# Mutating a minibinder against a DUF4279 domain

Target, a DUF4279 domain-containing protein from Actinomycetes: MVDVPWKVRQYCYFWIASEVVSAADIADVLGISPDRTAVMGATRTSPRTVPPEHRWEIVCDVHGRIDQQATSVLNRIAPVTQQVRALVDRGDVRAGLMMVRFFDDEDGGYRAMGWWLNPDQVGLLAAMGAAIDADEYAGDFTAHSPD

Starting binder, 73 residues: GFEEEVKRPVDFLLIDDDLDEPVWLRVTLDDNGKVFAKIISEDPEVPEDVKERVVERLSEAFGVEPILSIEVR

Folding the sequences together gives this model.
């Protein structure tokens, strides 16, 4: 059995965000229904919060290593690369790939850290004007180092 | 609910009567129920009272003290 560390929760999504362009308008431009959205200013309670931007996201629905999830998400957005670029070129829309990993340190806090994107994936993101963002959360070994 | 929503990282502005300005947060939970909160700021110098208020409001909402960090953008 290939060691996919199922204790390391991982997921990947591609996001488009704007203070101006709504998730519905993004969906219309791309012809892709989002998996998650946010509406700027829509107030919640407990705690009292509002989304800072409109958001349109597609989320990988396949379990696996973060690299495999990134491939799946990028394959979903690849057909509309130029439409994403056109949105980003407005100057008030941002886009990116988010890779999220939670490390369980019960068996060791440093096992199998790493990911990569191949040159075609890097080229795709560059053509879209999209960023790469990575959030990595580790339990006790990083909990005591906030600035 | 909000806890289900933040099982993936979610950005929001926290609004509170004791805060002079909304605070941009990214919040998520791990599978053990630990709360991770990241203040997203243009200024690396986040006032201590702001950090304390964020911790208080999130502790009230989740029933556990969040692990707080600052990300400068």
């Amino acid at each position: 059995m290939v060691d996919v560390p199922w204790k390391v929760r991982q997921y990947c999504y591609f996001w488009i965000a704007s203070e101006v362009v709504s998730a519905a308008d993004i969906a219309d431009v791309l012809g892709i229904s989002p998996d998650r959205t946010a509406v700027m200013g829509a107030t919640r309670t407990s705690p009292r919060t509002v989304p800072p931007e409109h958001r349109w996201e597609i989320v990988c629905d396949v379990h696996g290593r973060i690299d495999q999830q990134a491939t799946s998400v990028l394959n979903r957005i690849a057909p509309v690369t130029q439409q994403v670029r056109a949105l980003v070129d407005r100057g008030d829309v941002r886009a990116g790939l988010m890779m999220v990993r939670f490390f369980d340190d019960e068996d060791g806090g440093y096992r199998a850290m790493g990911w990569w994107l191949n040159p075609d994936q890097v080229g795709l993101l560059a053509a879209m004007g999209a960023a790469i963002d990575a959030d990595e959360y580790a339990g006790d070994f990083t909990a005591h180092s906030p600035d | 609910g909000f806890e289900e929503e933040v099982k993936r990282p979610v950005d929001f502005l926290l609004i509170d009567d004791d805060l002079d300005e909304p605070v941009w947060l990214r919040v998520t939970l791990d599978d053990n129920g630990k709360v991770f909160a990241k203040i997203i700021s243009e200024d690396p110098e986040v006032p201590e009272d702001v950090k304390e208020r964020v911790v208080e409001r999130l502790s009230e909402a989740f029933g556990v003290e969040p692990i707080l960090s600052i990300e400068v953008r």

The site has two parts. A target loop from Arg44 to Pro52 pairs backbone to backbone with binder Leu13 and Ile15. Beside it, the target's strands present aromatic side chains (Tyr11, Phe102, Tyr137) among charged ones (Arg9, Arg36, Asp135). Every structure and outcome here is computed, so binding is predicted from a modelled interface and never measured.

Each round mutates the working design, initially the starting binder, and is compared with it.

## Round 1: arginine 26 to phenylalanine, leucine 58 to methionine

Binder Arg26, on the second strand, forms salt bridges with target Asp133 and Asp135; Leu58, in the second helix, makes no lasting contact. The variant is predicted to bind worse. Phe26 reaches target Met98 and Met58 meets target Pro47, but these nonpolar contacts probably cannot repay the lost charge pairing.

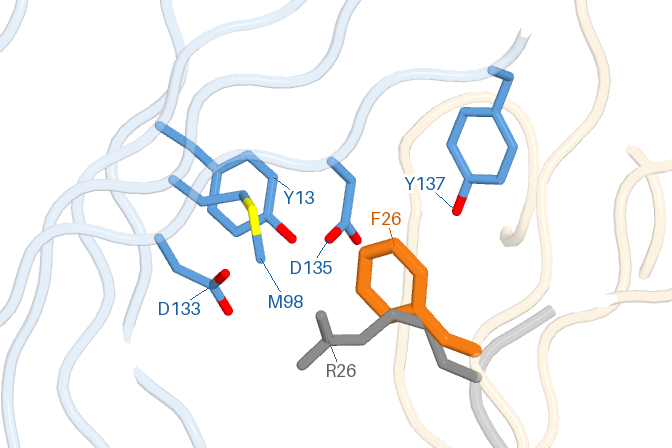
Arginine 26 to phenylalanine near target Met98, Asp133 and Asp135, with the old side chain gray, the new orange and target residues blue. These views use one predicted model apiece and draw its polar contacts as dashes; only those that persist from model to model count as bonds in the text.

## Round 2: isoleucine 15 to valine, isoleucine 67 to serine, arginine 73 to tyrosine

Binder Ile15 shares a backbone hydrogen bond with target Arg48 and rests against it and Val50. The other two have no stable contacts. Predicted affinity decreases sharply, and no reliable complex emerges. Valine may cover the loop less well, or serine may destabilize the binder's fourth strand.

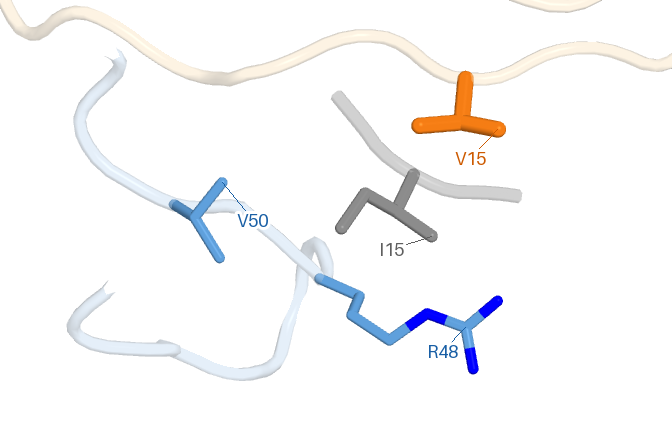
Isoleucine 15 to valine, overlaid on the earlier pose, beside target Arg48 and Val50.

## Round 3: glutamate 5 to aspartate, arginine 26 to glutamate

Binder Glu5, in the first helix, pairs with target Arg44, and Arg26 with the two aspartates. The calculation strongly disfavors the change and leaves the binder's placement uncertain. Glu26 would face acidic neighbors, a likely source of repulsion, though the shorter Asp5 could contribute.

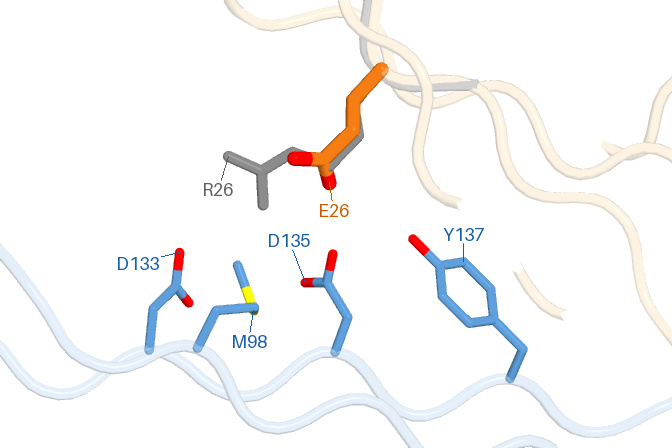
Arginine 26 to glutamate, overlaid on the earlier pose, near target Asp133 and Asp135.

## Round 4: lysine 7 to arginine, arginine 26 to isoleucine

The backbone of binder Lys7 hydrogen-bonds to target Arg9, while Arg26 holds its salt bridges. These mutations are predicted to weaken binding. Arg7 only brushes target Arg9 and Tyr11, and Ile26 grazes Tyr137. Losing the positive charge at 26 is again the plausible cost.

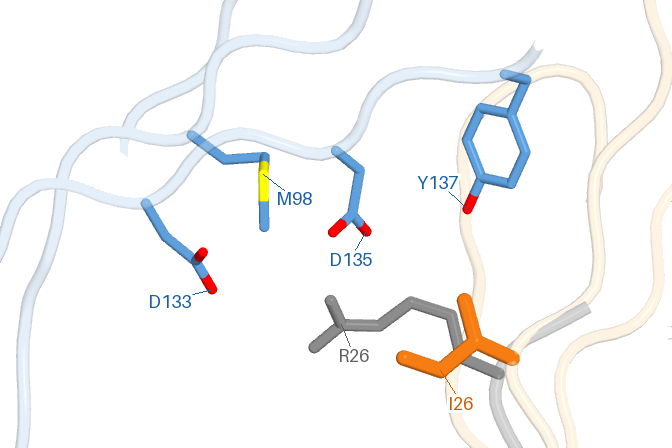
Arginine 26 to isoleucine among target Asp133, Asp135 and Tyr137.

## Round 5: arginine 8 to leucine, arginine 26 to glutamate, lysine 51 to glutamate

Binder Arg8, in a loop, lies against target Tyr11, Val59 and the like-charged Arg36. Arg26 bridges the aspartates, and Lys51 has no regular partner. The variant underperforms badly in silico, with no trustworthy pose. Because it shares Glu26 with round 3, it says little about leucine at 8.

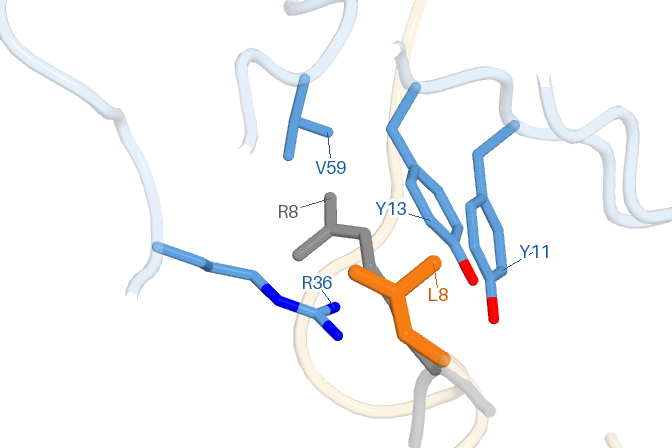
Arginine 8 to leucine, overlaid on the earlier pose, by target Tyr11, Arg36 and Val59.

## Round 6: leucine 29 to arginine, glutamate 71 to serine

Binder Leu29 makes a backbone hydrogen bond to target Arg9, and Glu71 sits near target Asp135. Predicted affinity is essentially unchanged, so the starting binder stays. Neither new residue keeps a contact. Perhaps both positions are peripheral, or relieved repulsion offsets the lost bond.

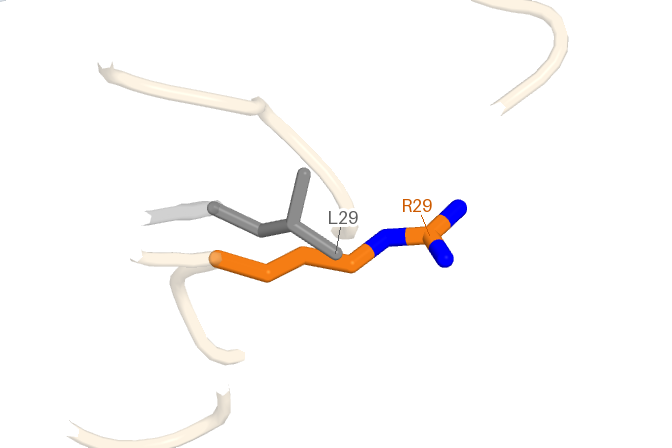
Leucine 29 to arginine, with no target residue near enough to draw.

## Round 7: aspartate 31 to glutamine, phenylalanine 36 to tryptophan

Binder Asp31 forms a salt bridge with target Arg9; Phe36, on the third strand, covers target Tyr137 and Ala138. The calculation shows no clear preference, and neither mutation is kept. Gln31 touches Arg9 without the charge pair, while Trp36 extends to target Gly139, possibly an even trade.

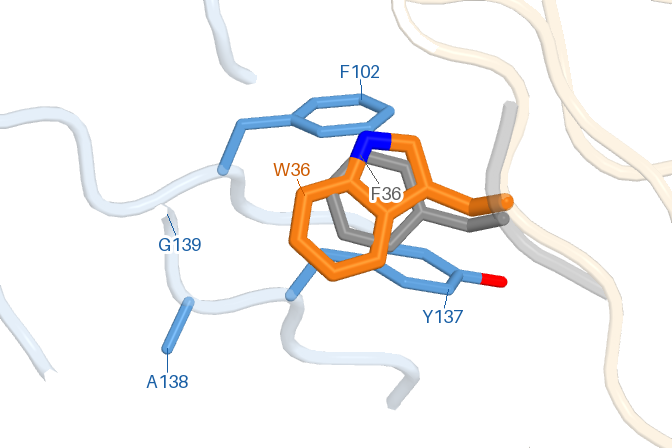
Phenylalanine 36 to tryptophan against target Tyr137, Ala138 and Gly139.

## Round 8: arginine 8 to aspartate, isoleucine 15 to aspartate

Binder Arg8 contacts target Tyr11, Arg36 and Val59, and Ile15 contacts Arg48 and Val50. This pair is predicted to bind worse. Asp8 gains salt bridges to target Arg9 and Arg36, and Asp15 to Arg48, but both valines lose these partners. Exposed salt bridges compete with water and may be worth less than the packing surrendered.

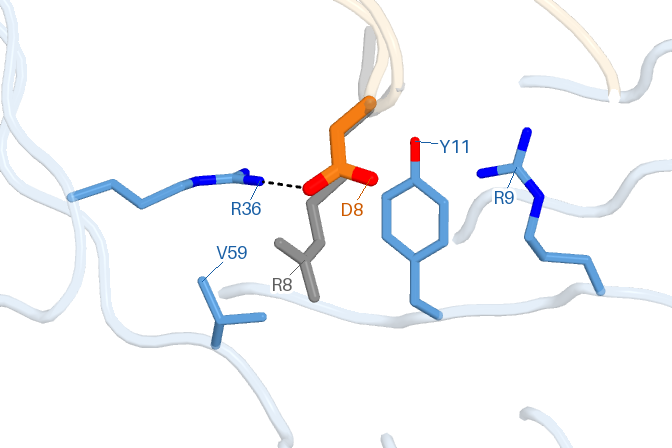
Arginine 8 to aspartate with target Arg9, Tyr11, Arg36 and Val59.

## Round 9: glutamate 5 to tyrosine, arginine 8 to tyrosine

Binder Glu5 pairs with target Arg44, while Arg8 lies on Tyr11, Arg36 and Val59. Predicted affinity increases, and both mutations enter the working design. Tyr5 leans on Arg44. Tyr8 keeps all three neighbors and adds a hydrogen bond to target Asp61. Aromatic rings suit arginine side chains, and Tyr8 removes a like-charge encounter, though either tyrosine could account for the gain.

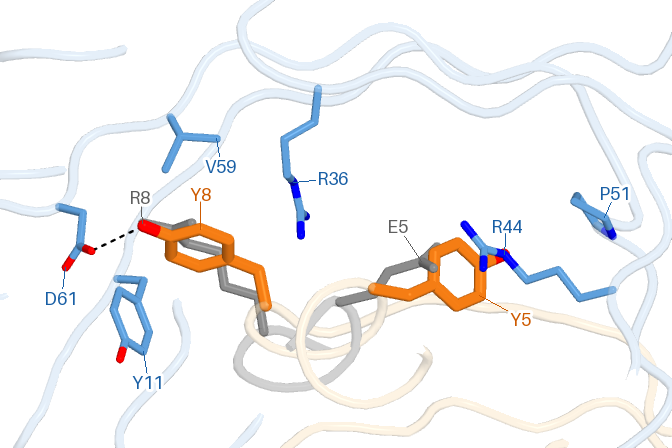
Arginine 8 and glutamate 5 to tyrosine, with target Tyr11, Arg36, Arg44, Val59 and Asp61.

## Round 10: aspartate 11 to glutamate, leucine 13 to asparagine, tryptophan 24 to arginine

Binder Asp11 skims target Pro51 and Pro52. Leu13 bonds to the Val50 backbone and touches Pro52, and Trp24 rests on Pro52 and Glu53. The trio outperforms the working design in silico and is carried forward. Glu11 remains marginal, and Asn13 retains the backbone bond. Arg24 still meets Pro52 and adds a salt bridge to Glu53, a plausible benefit despite nearby target Arg94.

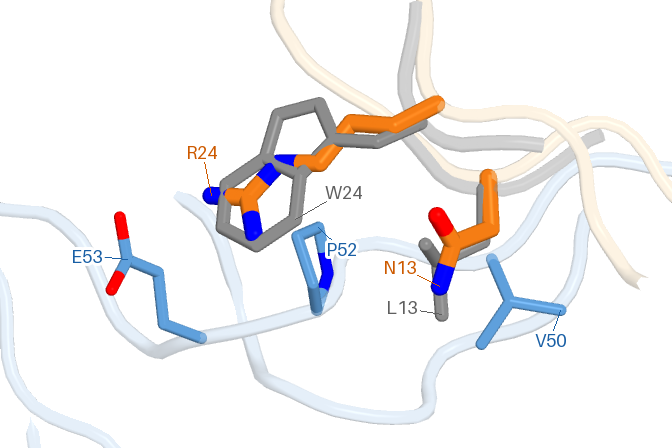
Leucine 13 to asparagine and tryptophan 24 to arginine, along target Val50, Pro52 and Glu53.

## Round 11: tyrosine 5 to glutamate, alanine 61 to glutamate

Binder Tyr5 touches target Arg44, and Ala61, in the second helix, sits against target Pro47. The mutations are predicted to weaken binding greatly, and the model finds no convincing pose. Since the starting binder docked with Glu5, suspicion falls on Glu61, which would crowd a charge against the proline.

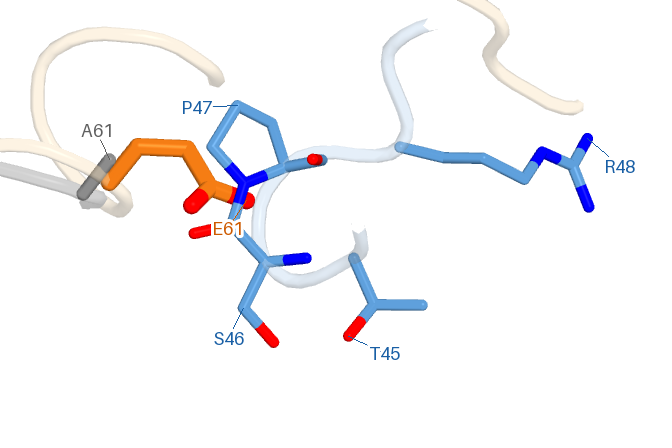
Alanine 61 to glutamate, overlaid on the earlier pose, by target Ser46, Pro47 and Arg48.

## Round 12: glutamate 11 to aspartate, leucine 29 to valine, arginine 57 to leucine

All three binder residues make glancing contacts: Glu11 with target Pro51 and Pro52, Leu29 with Phe102, and Arg57 with Pro47. The calculation disfavors this combination. Asp11 stays marginal, Val29 bonds through its backbone to target Arg9, and Leu57 finds no consistent partner. Binder Tyr8 loses target Asp61, but the local contacts do not explain why.

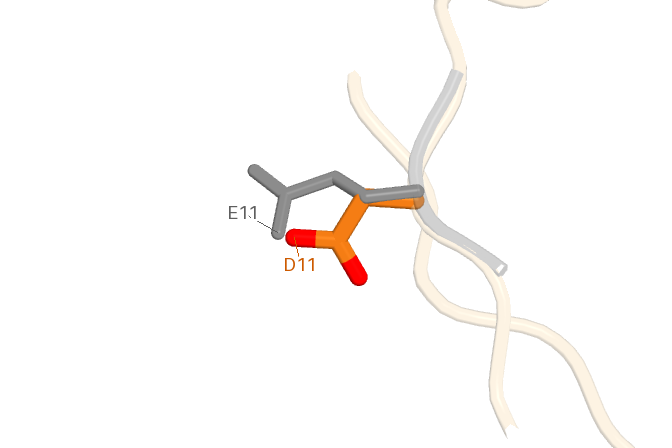
Glutamate 11 to aspartate, with no target residue within drawing range.

## Round 13: tyrosine 8 to arginine, phenylalanine 36 to tyrosine, glutamate 71 to asparagine

Binder Tyr8 spans target Tyr11, Arg36, Val59 and Asp61. Phe36 now lies on Phe102 and Tyr137, and Glu71 is near Asp133 and Asp135. Predicted affinity decreases. Tyr36 keeps the same partners, and Asn71 hardly reaches Asp135. Arg8 forms a salt bridge with Asp61 but no longer packs against Arg36 or Val59, suggesting that the ring fits better.

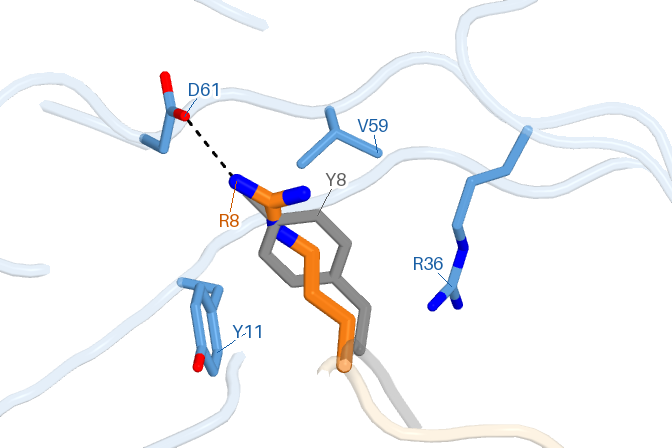
Tyrosine 8 to arginine among target Tyr11, Arg36, Val59 and Asp61.

## Round 14: tyrosine 8 to glutamate, isoleucine 15 to aspartate, aspartate 30 to tyrosine

Binder Tyr8 fills the patch around target Tyr11, Ile15 covers Arg48 and Val50, and Asp30 touches Phe102. The variant is predicted to bind far worse. Glu8 has only a salt bridge to Arg36, and Asp15 again trades Val50 for charge pairing. Tyr30 adds target Arg9 and Phe141, apparently too little to offset the lost packing.

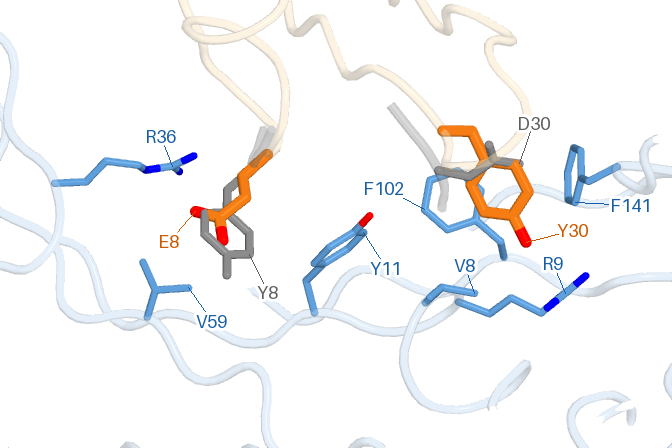
Tyrosine 8 to glutamate and aspartate 30 to tyrosine, with target Arg9, Arg36, Phe102 and Phe141.

## Round 15: asparagine 13 to leucine, isoleucine 15 to glutamate, phenylalanine 36 to tyrosine

Binder Asn13 and Ile15 pair with the target loop, and Phe36 contacts Phe102 and Tyr137. This set underperforms in silico. Leu13 regains target Pro52, Glu15 keeps its neighbors and adds a salt bridge to Arg48, and Tyr36 changes no partners. Binder Arg24 loses its bridge to target Glu53, which may matter; otherwise the contacts offer little explanation.

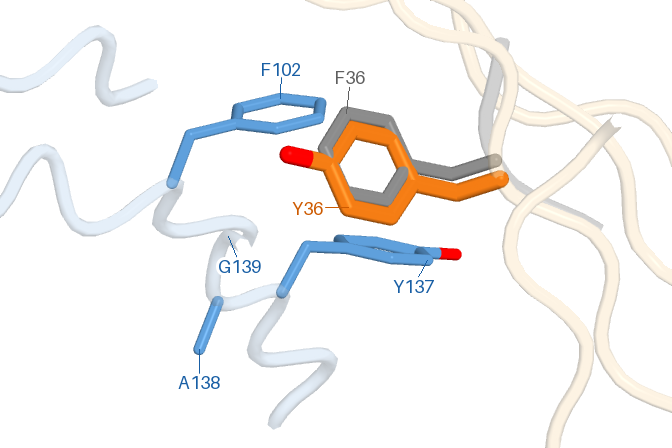
Phenylalanine 36 to tyrosine beside target Phe102 and Tyr137.

## Round 16: phenylalanine 12 to isoleucine, aspartate 16 to alanine

Binder Phe12, on the first strand, rests against target Thr49, while Asp16 just reaches Arg48. Predicted affinity decreases steeply. Ile12 still meets Thr49 and Ala16 loses only a faint contact, so the size of the drop is unexplained. The ring might help brace the binder against the loop.

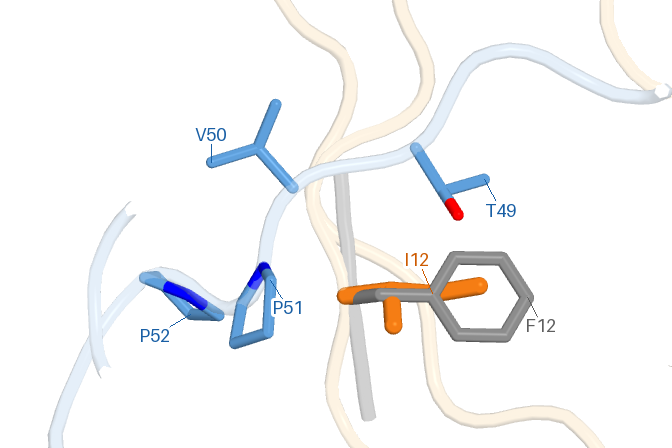
Phenylalanine 12 to isoleucine next to target Thr49 and Val50.

## Round 17: phenylalanine 2 to tryptophan, arginine 57 to leucine

Binder Phe2, in the first helix, contacts target Pro47 and Thr49, and Arg57 grazes Pro47. The pair is predicted to strengthen binding and joins the working design. Trp2 also reaches target Arg44 and Ser46, hydrogen-bonding to the Ser46 backbone as phenylalanine's ring cannot. Leu57 settles on Pro47 as binder Ala61 leaves it. Leu57 made no such contact in round 12, so it may depend on its companions.

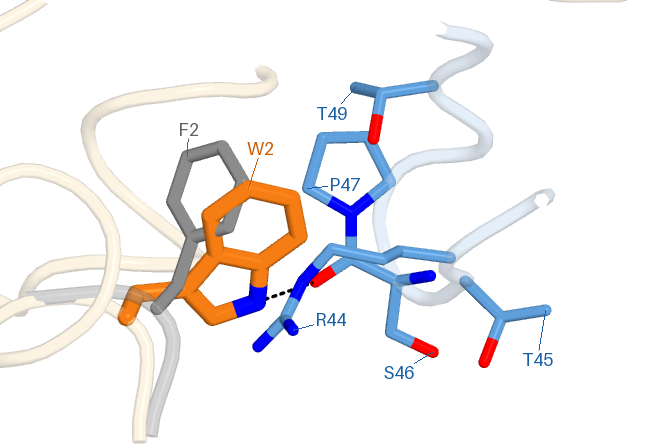
Phenylalanine 2 to tryptophan against target Arg44, Ser46, Pro47 and Thr49.

## Round 18: phenylalanine 12 to methionine, leucine 29 to glycine, glutamate 65 to arginine

Binder Phe12 touches target Thr49, Leu29 brushes Phe102, and Glu65 has no persistent contact. The calculation heavily disfavors the variant. The new residues have the same partners, but binder Trp2 loses target Arg44, Thr49 and its bond to Ser46. This fits a bracing role for Phe12, although glycine could also loosen the second strand.

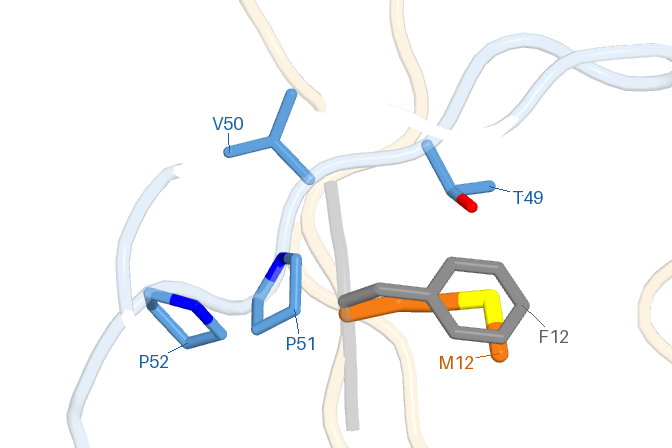
Phenylalanine 12 to methionine next to target Thr49 and Val50.

## The final design

The best design comes from round 17: GWEEYVKYPVEFNLIDDDLDEPVRLRVTLDDNGKVFAKIISEDPEVPEDVKERVVELLSEAFGVEPILSIEVR

It carries Trp2, Tyr5, Tyr8, Glu11, Asn13, Arg24 and Leu57. Its modelled interface is confident, and it is predicted to bind far better than the starting binder.

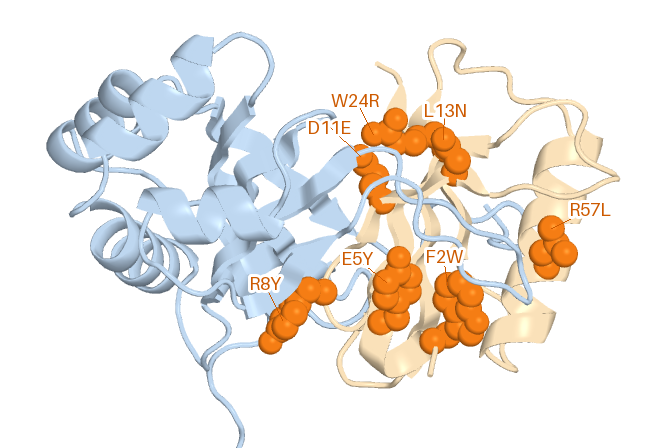
The final complex, target pale blue and binder pale orange, with side chains that differ from the start as orange spheres.

## What the target wants

Mutations always came in groups, so preferences at single positions are inferences. Along the target's Arg44 to Pro52 loop, the predictions favor backbone pairing from binder positions 13 and 15, with isoleucine at 15 and phenylalanine at 12. Large aromatics at 2 and 5 and nonpolar side chains at 14 and 57 complete the cover.

On the target's strands, they favor tyrosine at binder position 8, which both packs and hydrogen-bonds, and an aromatic at 36 against Tyr137, though both tyrosine variants there fared worse. Positive charge suits the acidic spots: binder Arg26 and Lys38 at target Asp135, and probably Arg24 at Glu53.

The predictions argue against replacing Arg26, especially with glutamate, removing the Phe12 ring, or putting a charge at binder position 61. They also disfavor acids at 8 and 15: although these pair with the target's arginines, every variant carrying one is predicted to bind worse.